# Side-chain swaps in a minibinder against RsgA

The target is the small ribosomal subunit biogenesis GTPase RsgA from Chloroflexota.

Target sequence: MEEHKTHGLIIKAQSGFFWVETGAGIVVCQLRGKLKQGKATGDIAALGDHVEITILPDKSGVIESVEERKQAITRLDPRPQGEYQQILLANADQAIFVFACANPNPKLKMLDRFLVVAEKQKIPPIIVANKIDLVDDAKNIFGLYETLGYRVIYTSTKNNIGIAEIKNQLQNKISALAGPSGVGKSSLLNAIQNGLGLAVNEISKAMNKGKHTTVTREMFKLDDGGYVADTPGWKSLGLWDTEPEEMDAYFPELKNLVSQCQFSNCTHQHEPNCAVLKALKENKIHQDRYDSYIKLRSGKAYS

Starting binder sequence: GFDEELEEILAEIMRQADEQGMPEGDLQEEIDLAINEQATRVFNAARAQGLSREEARAEARRFMQRAYAMAAEMMRRRR

Folding the sequences together gives this model.
Amino acid sequence: MEEHKTHGLIIKAQSGFFWVETGAGIVVCQLRGKLKQGKATGDIAALGDHVEITILPDKSGVIESVEERKQAITRLDPRPQGEYQQILLANADQAIFVFACANPNPKLKMLDRFLVVAEKQKIPPIIVANKIDLVDDAKNIFGLYETLGYRVIYTSTKNNIGIAEIKNQLQNKISALAGPSGVGKSSLLNAIQNGLGLAVNEISKAMNKGKHTTVTREMFKLDDGGYVADTPGWKSLGLWDTEPEEMDAYFPELKNLVSQCQFSNCTHQHEPNCAVLKALKENKIHQDRYDSYIKLRSGKAYS
Amino acid sequence: GFDEELEEILAEIMRQADEQGMPEGDLQEEIDLAINEQATRVFNAARAQGLSREEARAEARRFMQRAYAMAAEMMRRRR
């Protein structure tokens, strides 16, 4: 029997096996041995990778090569065996940050951290302000982020508001999903596609159980095209190797002012003729955003 | 040092989690965040001492390994 090559997308990874979606269906694959012979400092193949595979006579597959990634959501794995860069999701087109307007109250400092991670990893963020039915004016809470240039989608699963808009945003895209507990991620996903919230939640629970379960990474196909993967560890993703001097580049409202500061190495804390401090005094920069910058720059957890 | 500071931070996180009935997954996320924020301080301190970026990354990584071991021990005693 002849072997033949085809291309596909990794939609699930578990224990050295990769489920590759092709035009003819899903093929369960392993890496070809020569891909493993290099000294890799991170995942050779991961969820969201585009791959070339060979289908064997027994209908299993072998991954021959991994196509160049546009971007990736990564975490440095602190395993005792040494440094290893984990790819949580390759080729993510966007990150979807779900926060509730109430119950729970939005922790906007957490959102600010999420946004900095997205800026650093070059993953376009989309903010979902959920449960808008619980407040009089959701724009009073999240409208700041629109003025910073972030897309905010206002939703209520109870009142079926914004569901069509988020469905359109997800269409034909690989989307990473993140947000704190209780914000309504599962109900939002179920409103987008029946059963999706349950499927995603079960994978997320397995990932959060820690060392005693086999880690499975999976993204779920959307009926209208595209994929969604939950990324429950987003807030802990790697800022620890960020130089303090680069932090202002991850705040759009600071980045646009840095060239106007008197000093090229301005920390925006005490320097004379600092454009950032001037903008802050003039209320052109929101105090809470500046506080997040200071906190993240210093690594101070909570104060 | 950094390890002792983290232990105090984690102890307070766990105390608050018990008072609030925090789900285990949420507690793990708070622990992960605290460890990563402390690792930032370790990295920054190493850079301030003149270590290269790679050396500072290695220092922070070794700290994170100890930190996760510490957190696991504290979680075991909590039960």
């Amino acid at each position: 029997m002849e072997e033949h090559k085809t291309h596909g997308l990794i939609i699930k990874a578990q224990s050295g096996f990769f489920w590759v979606e092709t035009g003819a269906g899903i093929v369960v694959c392993q890496l070809r041995g020569k891909l493993k012979q290099g000294k890799a400092t991170g995942d050779i193949a991961a969820l969201g990778d585009h791959v070339e595979i060979t289908i064997l006579p027994d209908k299993s597959g072998v991954i021959e090569s991994v196509e160049e990634r546009k971007q990736a959501i990564t975490r440095l794995d602190p395993r005792p065996q040494g440094e290893y860069q984990q790819i949580l999701l390759a080729n993510a087109d966007q990150a979807i940050f779900v926060f509730a307007c109430a119950n729970p109250n939005p922790k906007l400092k957490m959102l600010d951290r999420f946004l900095v991670v997205a800026e650093k990893q070059k993953i376009p963020p989309i903010i979902v302000a959920n449960k808008i039915d619980l407040v009089d004016d959701a724009k009073n809470i999240f409208g700041l982020y629109e003025t910073l240039g972030y897309r905010v989608i206002y939703t209520s699963t109870k009142n079926n508001i914004g569901i069509a808009e988020i469905k359109n945003q997800l269409q034909n895209k690989i989307s990473a999903l993140a947000g704190p507990s209780g914000v309504g991620k599962s109900s939002l996903l179920n409103a987008i596609q029946n059963g999706l919230g349950l499927a995603v939640n079960e994978i997320s629970k397995a990932m959060n159980k820690g060392k005693h379960t086999t880690v499975t990474r999976e993204m779920f196909k959307l009926d209208d095209g595209g994929y969604v993967a939950d990324t429950p560890g987003w807030k802990s993703l790697g800022l620890w190797d960020t130089e303090p001097e680069e932090m202002d580049a991850y705040f759009p409202e600071l980045k646009n002012l840095v060239s106007q500061c008197q000093f090229s190495n301005c920390t925006h804390q005490h320097e004379p003729n600092c454009a950032v401090l001037k903008a802050l005094k003039e209320n052109k920069i929101h105090q809470d955003r500046y506080d997040s910058y200071i906190k993240l720059r210093s690594g101070k957890a909570y104060s | 040092g950094f390890d002792e500071e983290l232990e105090e931070i984690l102890a307070e996180i766990m105390r608050q989690a018990d008072e609030q009935g925090m789900p285990e997954g949420d507690l793990q996320e708070e622990i992960d965040l605290a460890i990563n924020e402390q690792a930032t301080r370790v990295f920054n301190a190493a850079r301030a001492q003149g270590l290269s970026r790679e050396e500072a990354r290695a220092e922070a990584r070794r700290f994170m390994q100890r930190a996760y071991a510490m957190a696991a021990e504290m979680m075991r005693r909590r039960r």

Every structure and every effect on binding described here comes from computation rather than from experiment.

## 1. N44Q

The swap N44Q, in binder helix 2, is expected to enhance affinity greatly over the starting design. Asparagine only rests against target P244. Glutamine keeps that contact and adds hydrogen bonds to the target backbone at T242 and R297, probably because its extra methylene brings the amide within reach. This mutant becomes the parent, the best design so far, on which further swaps are made and judged.

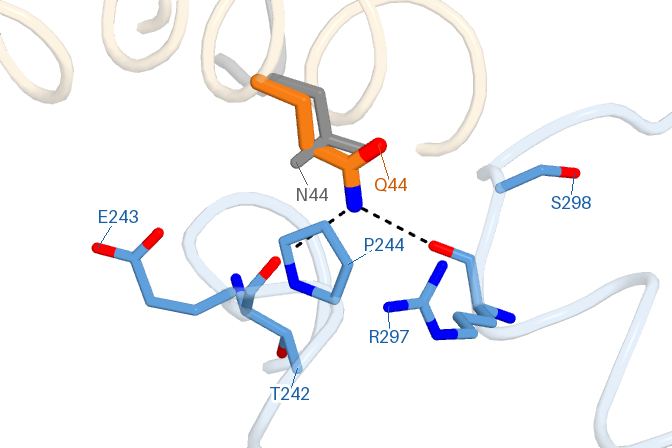
N44Q near target T242, P244 and R297, with the old side chain gray, the new one orange and target residues blue. These views use one predicted model apiece and draw its polar contacts as dashes; the text counts only contacts that most of the models share.

## 2. L33Y, E37I, Q44D and R53Y

Together, L33Y, E37I, Q44D and R53Y are expected to reduce affinity sharply. In the parent, L33 lies against target R113 and K235, E37 pairs with R113, and R53 in helix 3 pairs with target D241 and E243. The mutant cannot be placed reliably, so its contacts are unknown. It gives up the charges behind those salt bridges, and aspartate cannot donate hydrogen bonds as Q44 does, but no swap can be singled out. The parent stays.

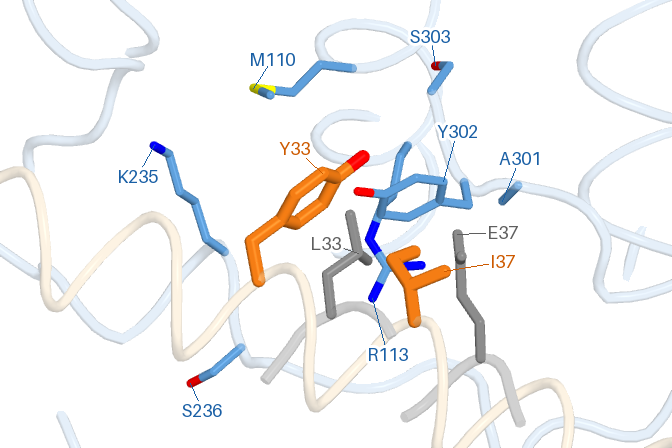
L33Y and E37I beside target R113, K235 and A301.

## 3. Q44F, R47Y, A60V and R61K

A large loss of affinity is predicted for Q44F, R47Y, A60V and R61K, and the mutant is set aside. Its binding geometry is uncertain. Plausible costs are the loss of the Q44 amide and of the salt bridge from R47 to target E243. The smaller changes in helix 3, where A60 meets target W240 and R61 meets target G82 and E83, cannot be judged separately here.

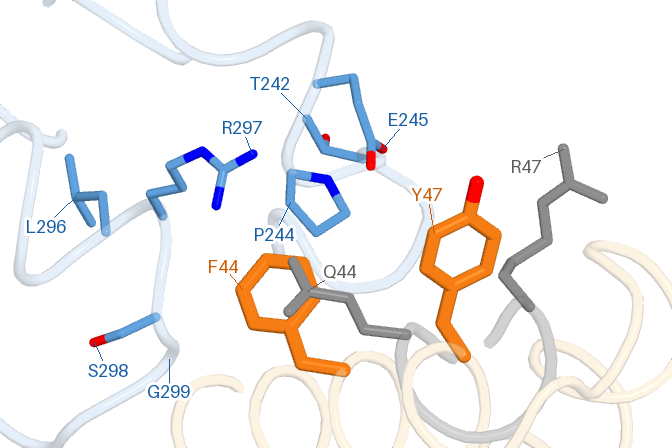
Q44F and R47Y with target T242, P244 and R297.

## 4. E29F, R57H and Q65N

The mutant carrying E29F, R57H and Q65N is expected to bind far more weakly than the parent, which is retained. Binder E29 and Q65 only graze the target in the parent, whereas R57 lies against target W240 and forms a salt bridge with D241. Histidine, shorter and mostly neutral, may be unable to do the same, though there is no dependable model of the complex to confirm it.

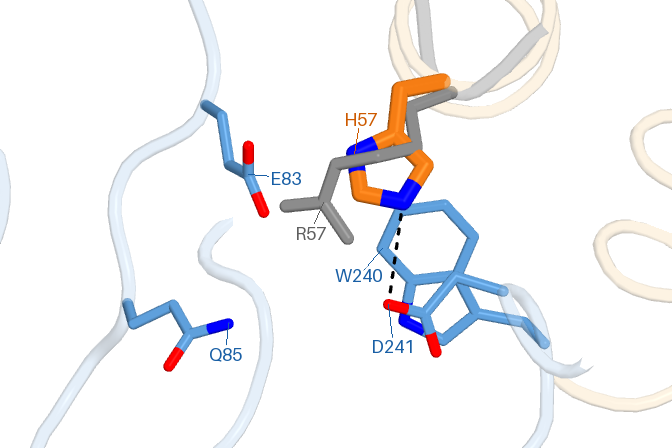
R57H among target E83, W240 and D241.

## 5. A39Y, R61H and Q65G

Combining A39Y, R61H and Q65G is expected to reduce affinity, so none is kept. Where alanine just brushes target W240, tyrosine packs against both W240 and L76. H61 trades arginine's contacts with target G82 and E83 for a hydrogen bond to the R79 backbone, and G65 hardly reaches target P80.

The contacts do not clearly explain the loss. Binder A60 does part from W240, and glycine may destabilize helix 3.

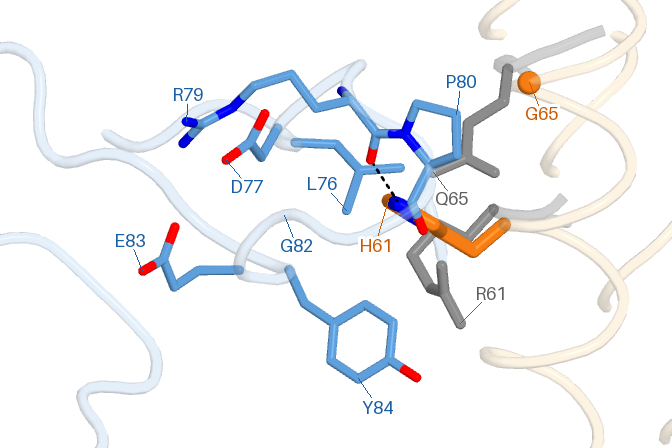
R61H and Q65G facing target R79, P80, G82 and E83.

## 6. L33K

On its own, L33K is expected to reduce affinity greatly, and leucine stays. In the parent, this helix 2 residue sits against target R113 and K235, whose long hydrocarbon stems can support a nonpolar neighbor. Lysine brings a positive charge to an already positive patch. Repulsion is a likely explanation, although the mutant yields no trustworthy bound structure.

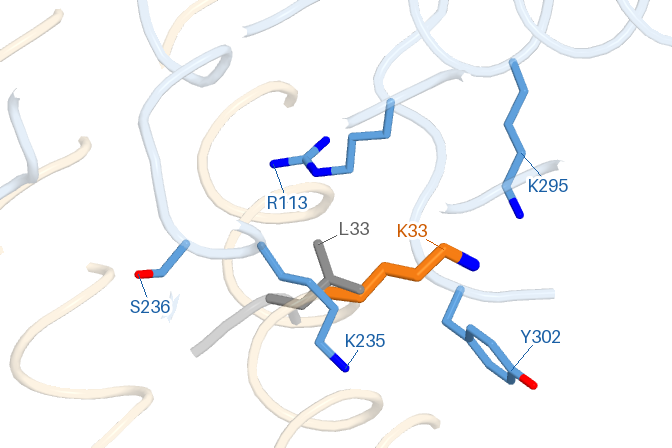
L33K next to target R113, K235 and Y302.

## 7. N36Y, E37Q and T40F

Predicted affinity falls steeply with N36Y, E37Q and T40F, leaving the parent in place. Along helix 2 of the parent, N36 touches target S236, E37 pairs with target R113, and T40 fits against target W240 and G299. A rigid phenyl ring may be too bulky at position 40, but with the swaps combined and the binding geometry unresolved, this remains a guess.

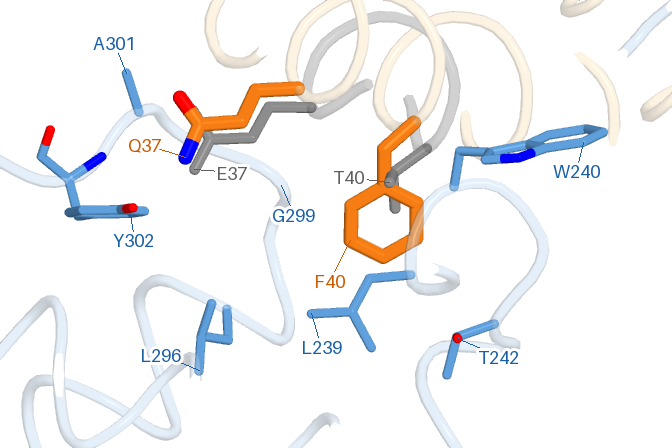
T40F and E37Q with target L239, W240, G299 and A301.

## 8. E29G, L33I and Q44F

The swaps E29G, L33I and Q44F are expected to reduce affinity substantially and are discarded. No reliable complex emerges. As in mutant 3, phenylalanine cannot supply the hydrogen bonds that Q44 makes to the target backbone. Glycine and β-branched isoleucine also favor a helix less than the residues they replace, which could unsettle helix 2.

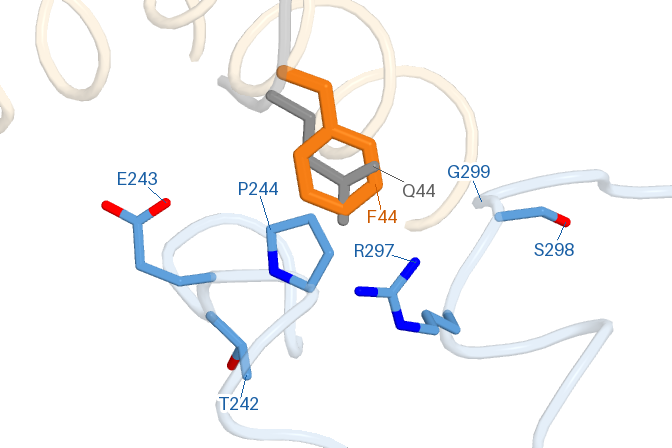
Q44F near target T242, P244 and R297.

## 9. Q20E, N36Y and T40Q

Introducing Q20E, N36Y and T40Q is expected to enhance affinity, and this mutant becomes the parent. Y36 keeps the contact with target S236, extends to W240 and hydrogen-bonds to the L76 backbone. Q40 retains threonine's contacts with target W240 and G299, adding L239 and a hydrogen bond to the L296 backbone. Position 20, in helix 1, has no lasting target contact before or after.

The gain probably comes from longer side chains that both pack and reach backbone groups, though their shares are unknown. The result also shows that N36Y, present in mutant 7, can be accommodated.

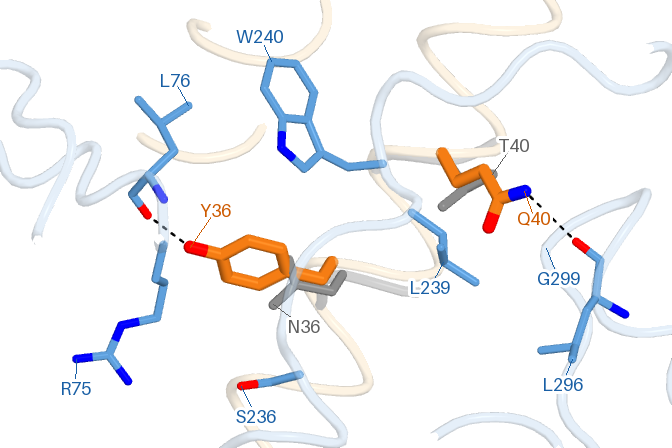
T40Q and N36Y among target L76, S236, L239, W240 and L296.

## 10. E29L, F43H, Q44A and R57Y

Much weaker binding is predicted when E29L, F43H, Q44A and R57Y are combined, so the parent stands. The new contacts cannot be assigned. Alanine lacks the Q44 amide, tyrosine lacks the charge that pairs R57 with target D241, and histidine offers a more polar ring than F43 to target residues D241 through E243. Any of these could contribute, as could the swap at the lightly engaged E29.

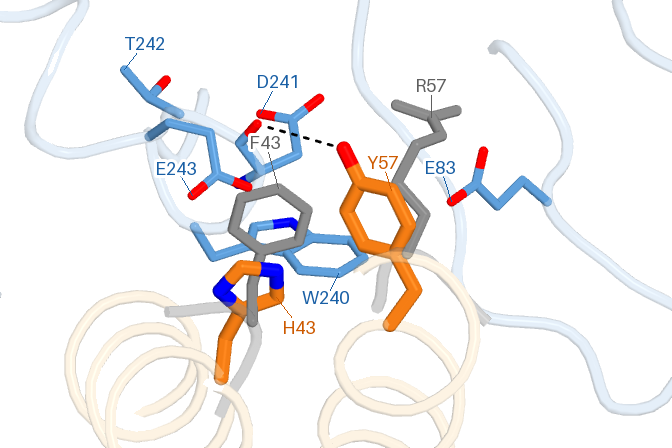
R57Y and F43H beside target W240, D241, T242 and E243.

## 11. E30M, Q44R and R47Y

With E30M, Q44R and R47Y, affinity is expected to drop far below the parent's, and the swaps are not retained. They remove the charges that link binder E30 to target K235 and binder R47 to target E243. Arginine can donate hydrogen bonds but may be too long for the site Q44 occupies. Without a credible bound structure, these explanations cannot be separated.

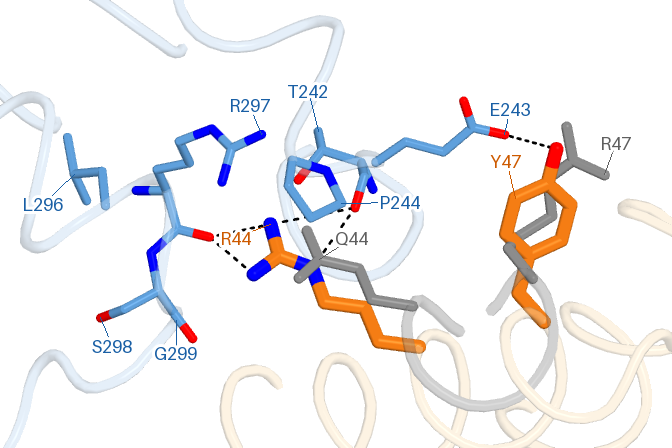
Q44R and R47Y near target T242, E243, P244 and R297.

## 12. Q40E

The single swap Q40E is expected to reduce affinity severely, so glutamine is kept. The mutant has no well-defined placement, but the side chains are nearly identical in shape, which points to chemistry. Glutamate cannot donate a hydrogen bond to the backbone of target L296, and its charge would probably be costly to bury against target L239 and W240.

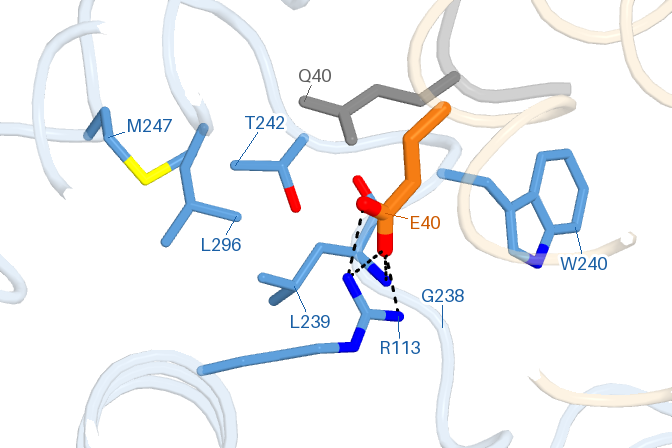
Q40E with target L239, W240 and L296.

## 13. R41Y

A large reduction in predicted affinity follows R41Y, and the parent is unchanged. Arginine, in helix 2, lies along target G299 and K300 and hydrogen-bonds to the G299 backbone. Tyrosine keeps only the K300 contact. Salt bridges from binder E30 to target K235 and from binder R61 to target E83 also disappear, suggesting that the cost spreads beyond the swapped site.

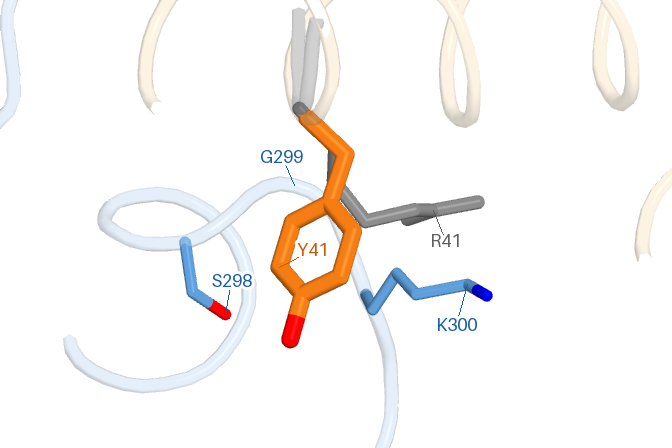
R41Y alongside target S298, G299 and K300.

## 14. A60D

The helix 3 swap A60D is expected to reduce affinity and is not carried forward. Aspartate still touches target W240, as alanine does, but binder R61 and M64 both lose contact with that tryptophan. A carboxylate probably suits the aromatic surface less well than a nonpolar group.

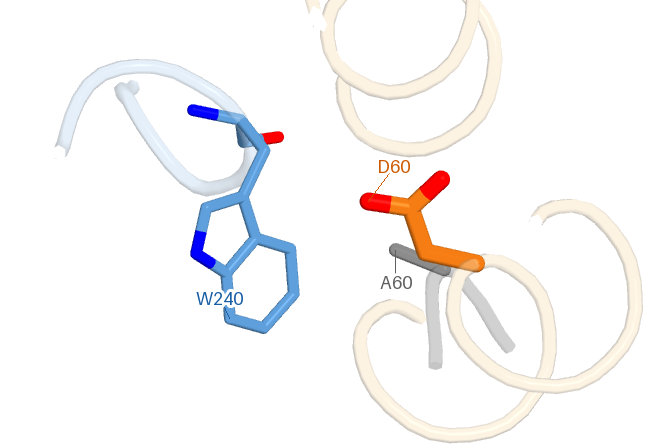
A60D next to target W240.

## 15. E37Q, A45S, A60V and R61V

Taken together, E37Q, A45S, A60V and R61V are expected to enhance affinity, and all are kept. Q37 exchanges a salt bridge with target R113 for packing against A301, while position 45 makes no steady target contact. V60 presents a larger nonpolar group to target W240. V61 gives up arginine's salt bridge to target E83 and its contacts with L76 and W240, settling against P78, G82 and E83. Binder M64 shifts from W240 to L76.

Better nonpolar packing may outweigh the lost ion pairs, although no swap is isolated. E37Q and A60V also appear in mutants 7 and 3, respectively, so a poor combination need not condemn each of its members.

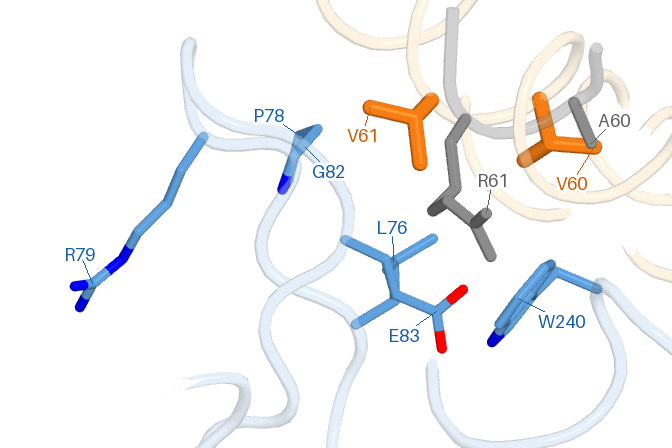
R61V and A60V facing target P78, G82, E83 and W240.

## The resulting design

Mutant 15 is the best design overall, with much higher predicted affinity than the start. It carries Q20E, N36Y, E37Q, T40Q, N44Q, A45S, A60V and R61V.

Final binder sequence: GFDEELEEILAEIMRQADEEGMPEGDLQEEIDLAIYQQAQRVFQSARAQGLSREEARAEVVRFMQRAYAMAAEMMRRRR

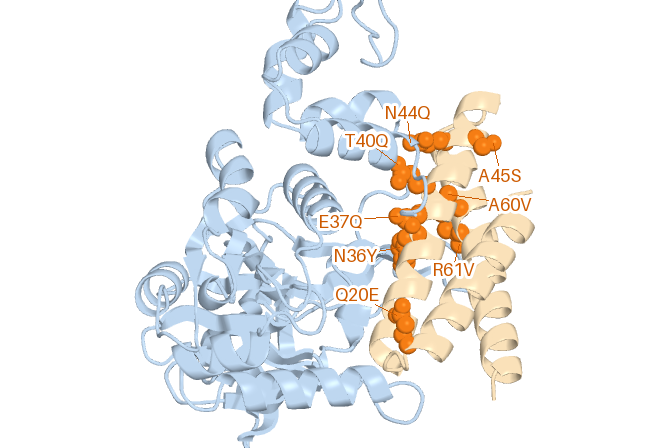
The whole final complex, with the target pale blue, the binder pale orange and side chains that differ from the start as orange spheres.

## What this target wants from a binder

The predictions favor helix 2 side chains that hydrogen-bond to the target backbone. Single swaps support glutamine at 44, reaching T242 and R297, and glutamine over glutamate at 40, reaching L296. They also favor arginine over tyrosine at 41, beside target G299, and leucine over lysine at 33, against target R113 and K235.

Around target W240 and the nearby L76 to E83 stretch, the favored binder offers tyrosine at 36, a small nonpolar residue at 60, valine at 61 and methionine at 64. It also keeps complementary charges, with E30 facing target K235 and R47, R53 and R57 facing target D241 and E243. These preferences rest mainly on combined swaps and modelled contacts, so they are less certain.

The predictions disfavor positive charge at binder position 33, negative charge at 40 or 60, and every tested combination that replaces Q44.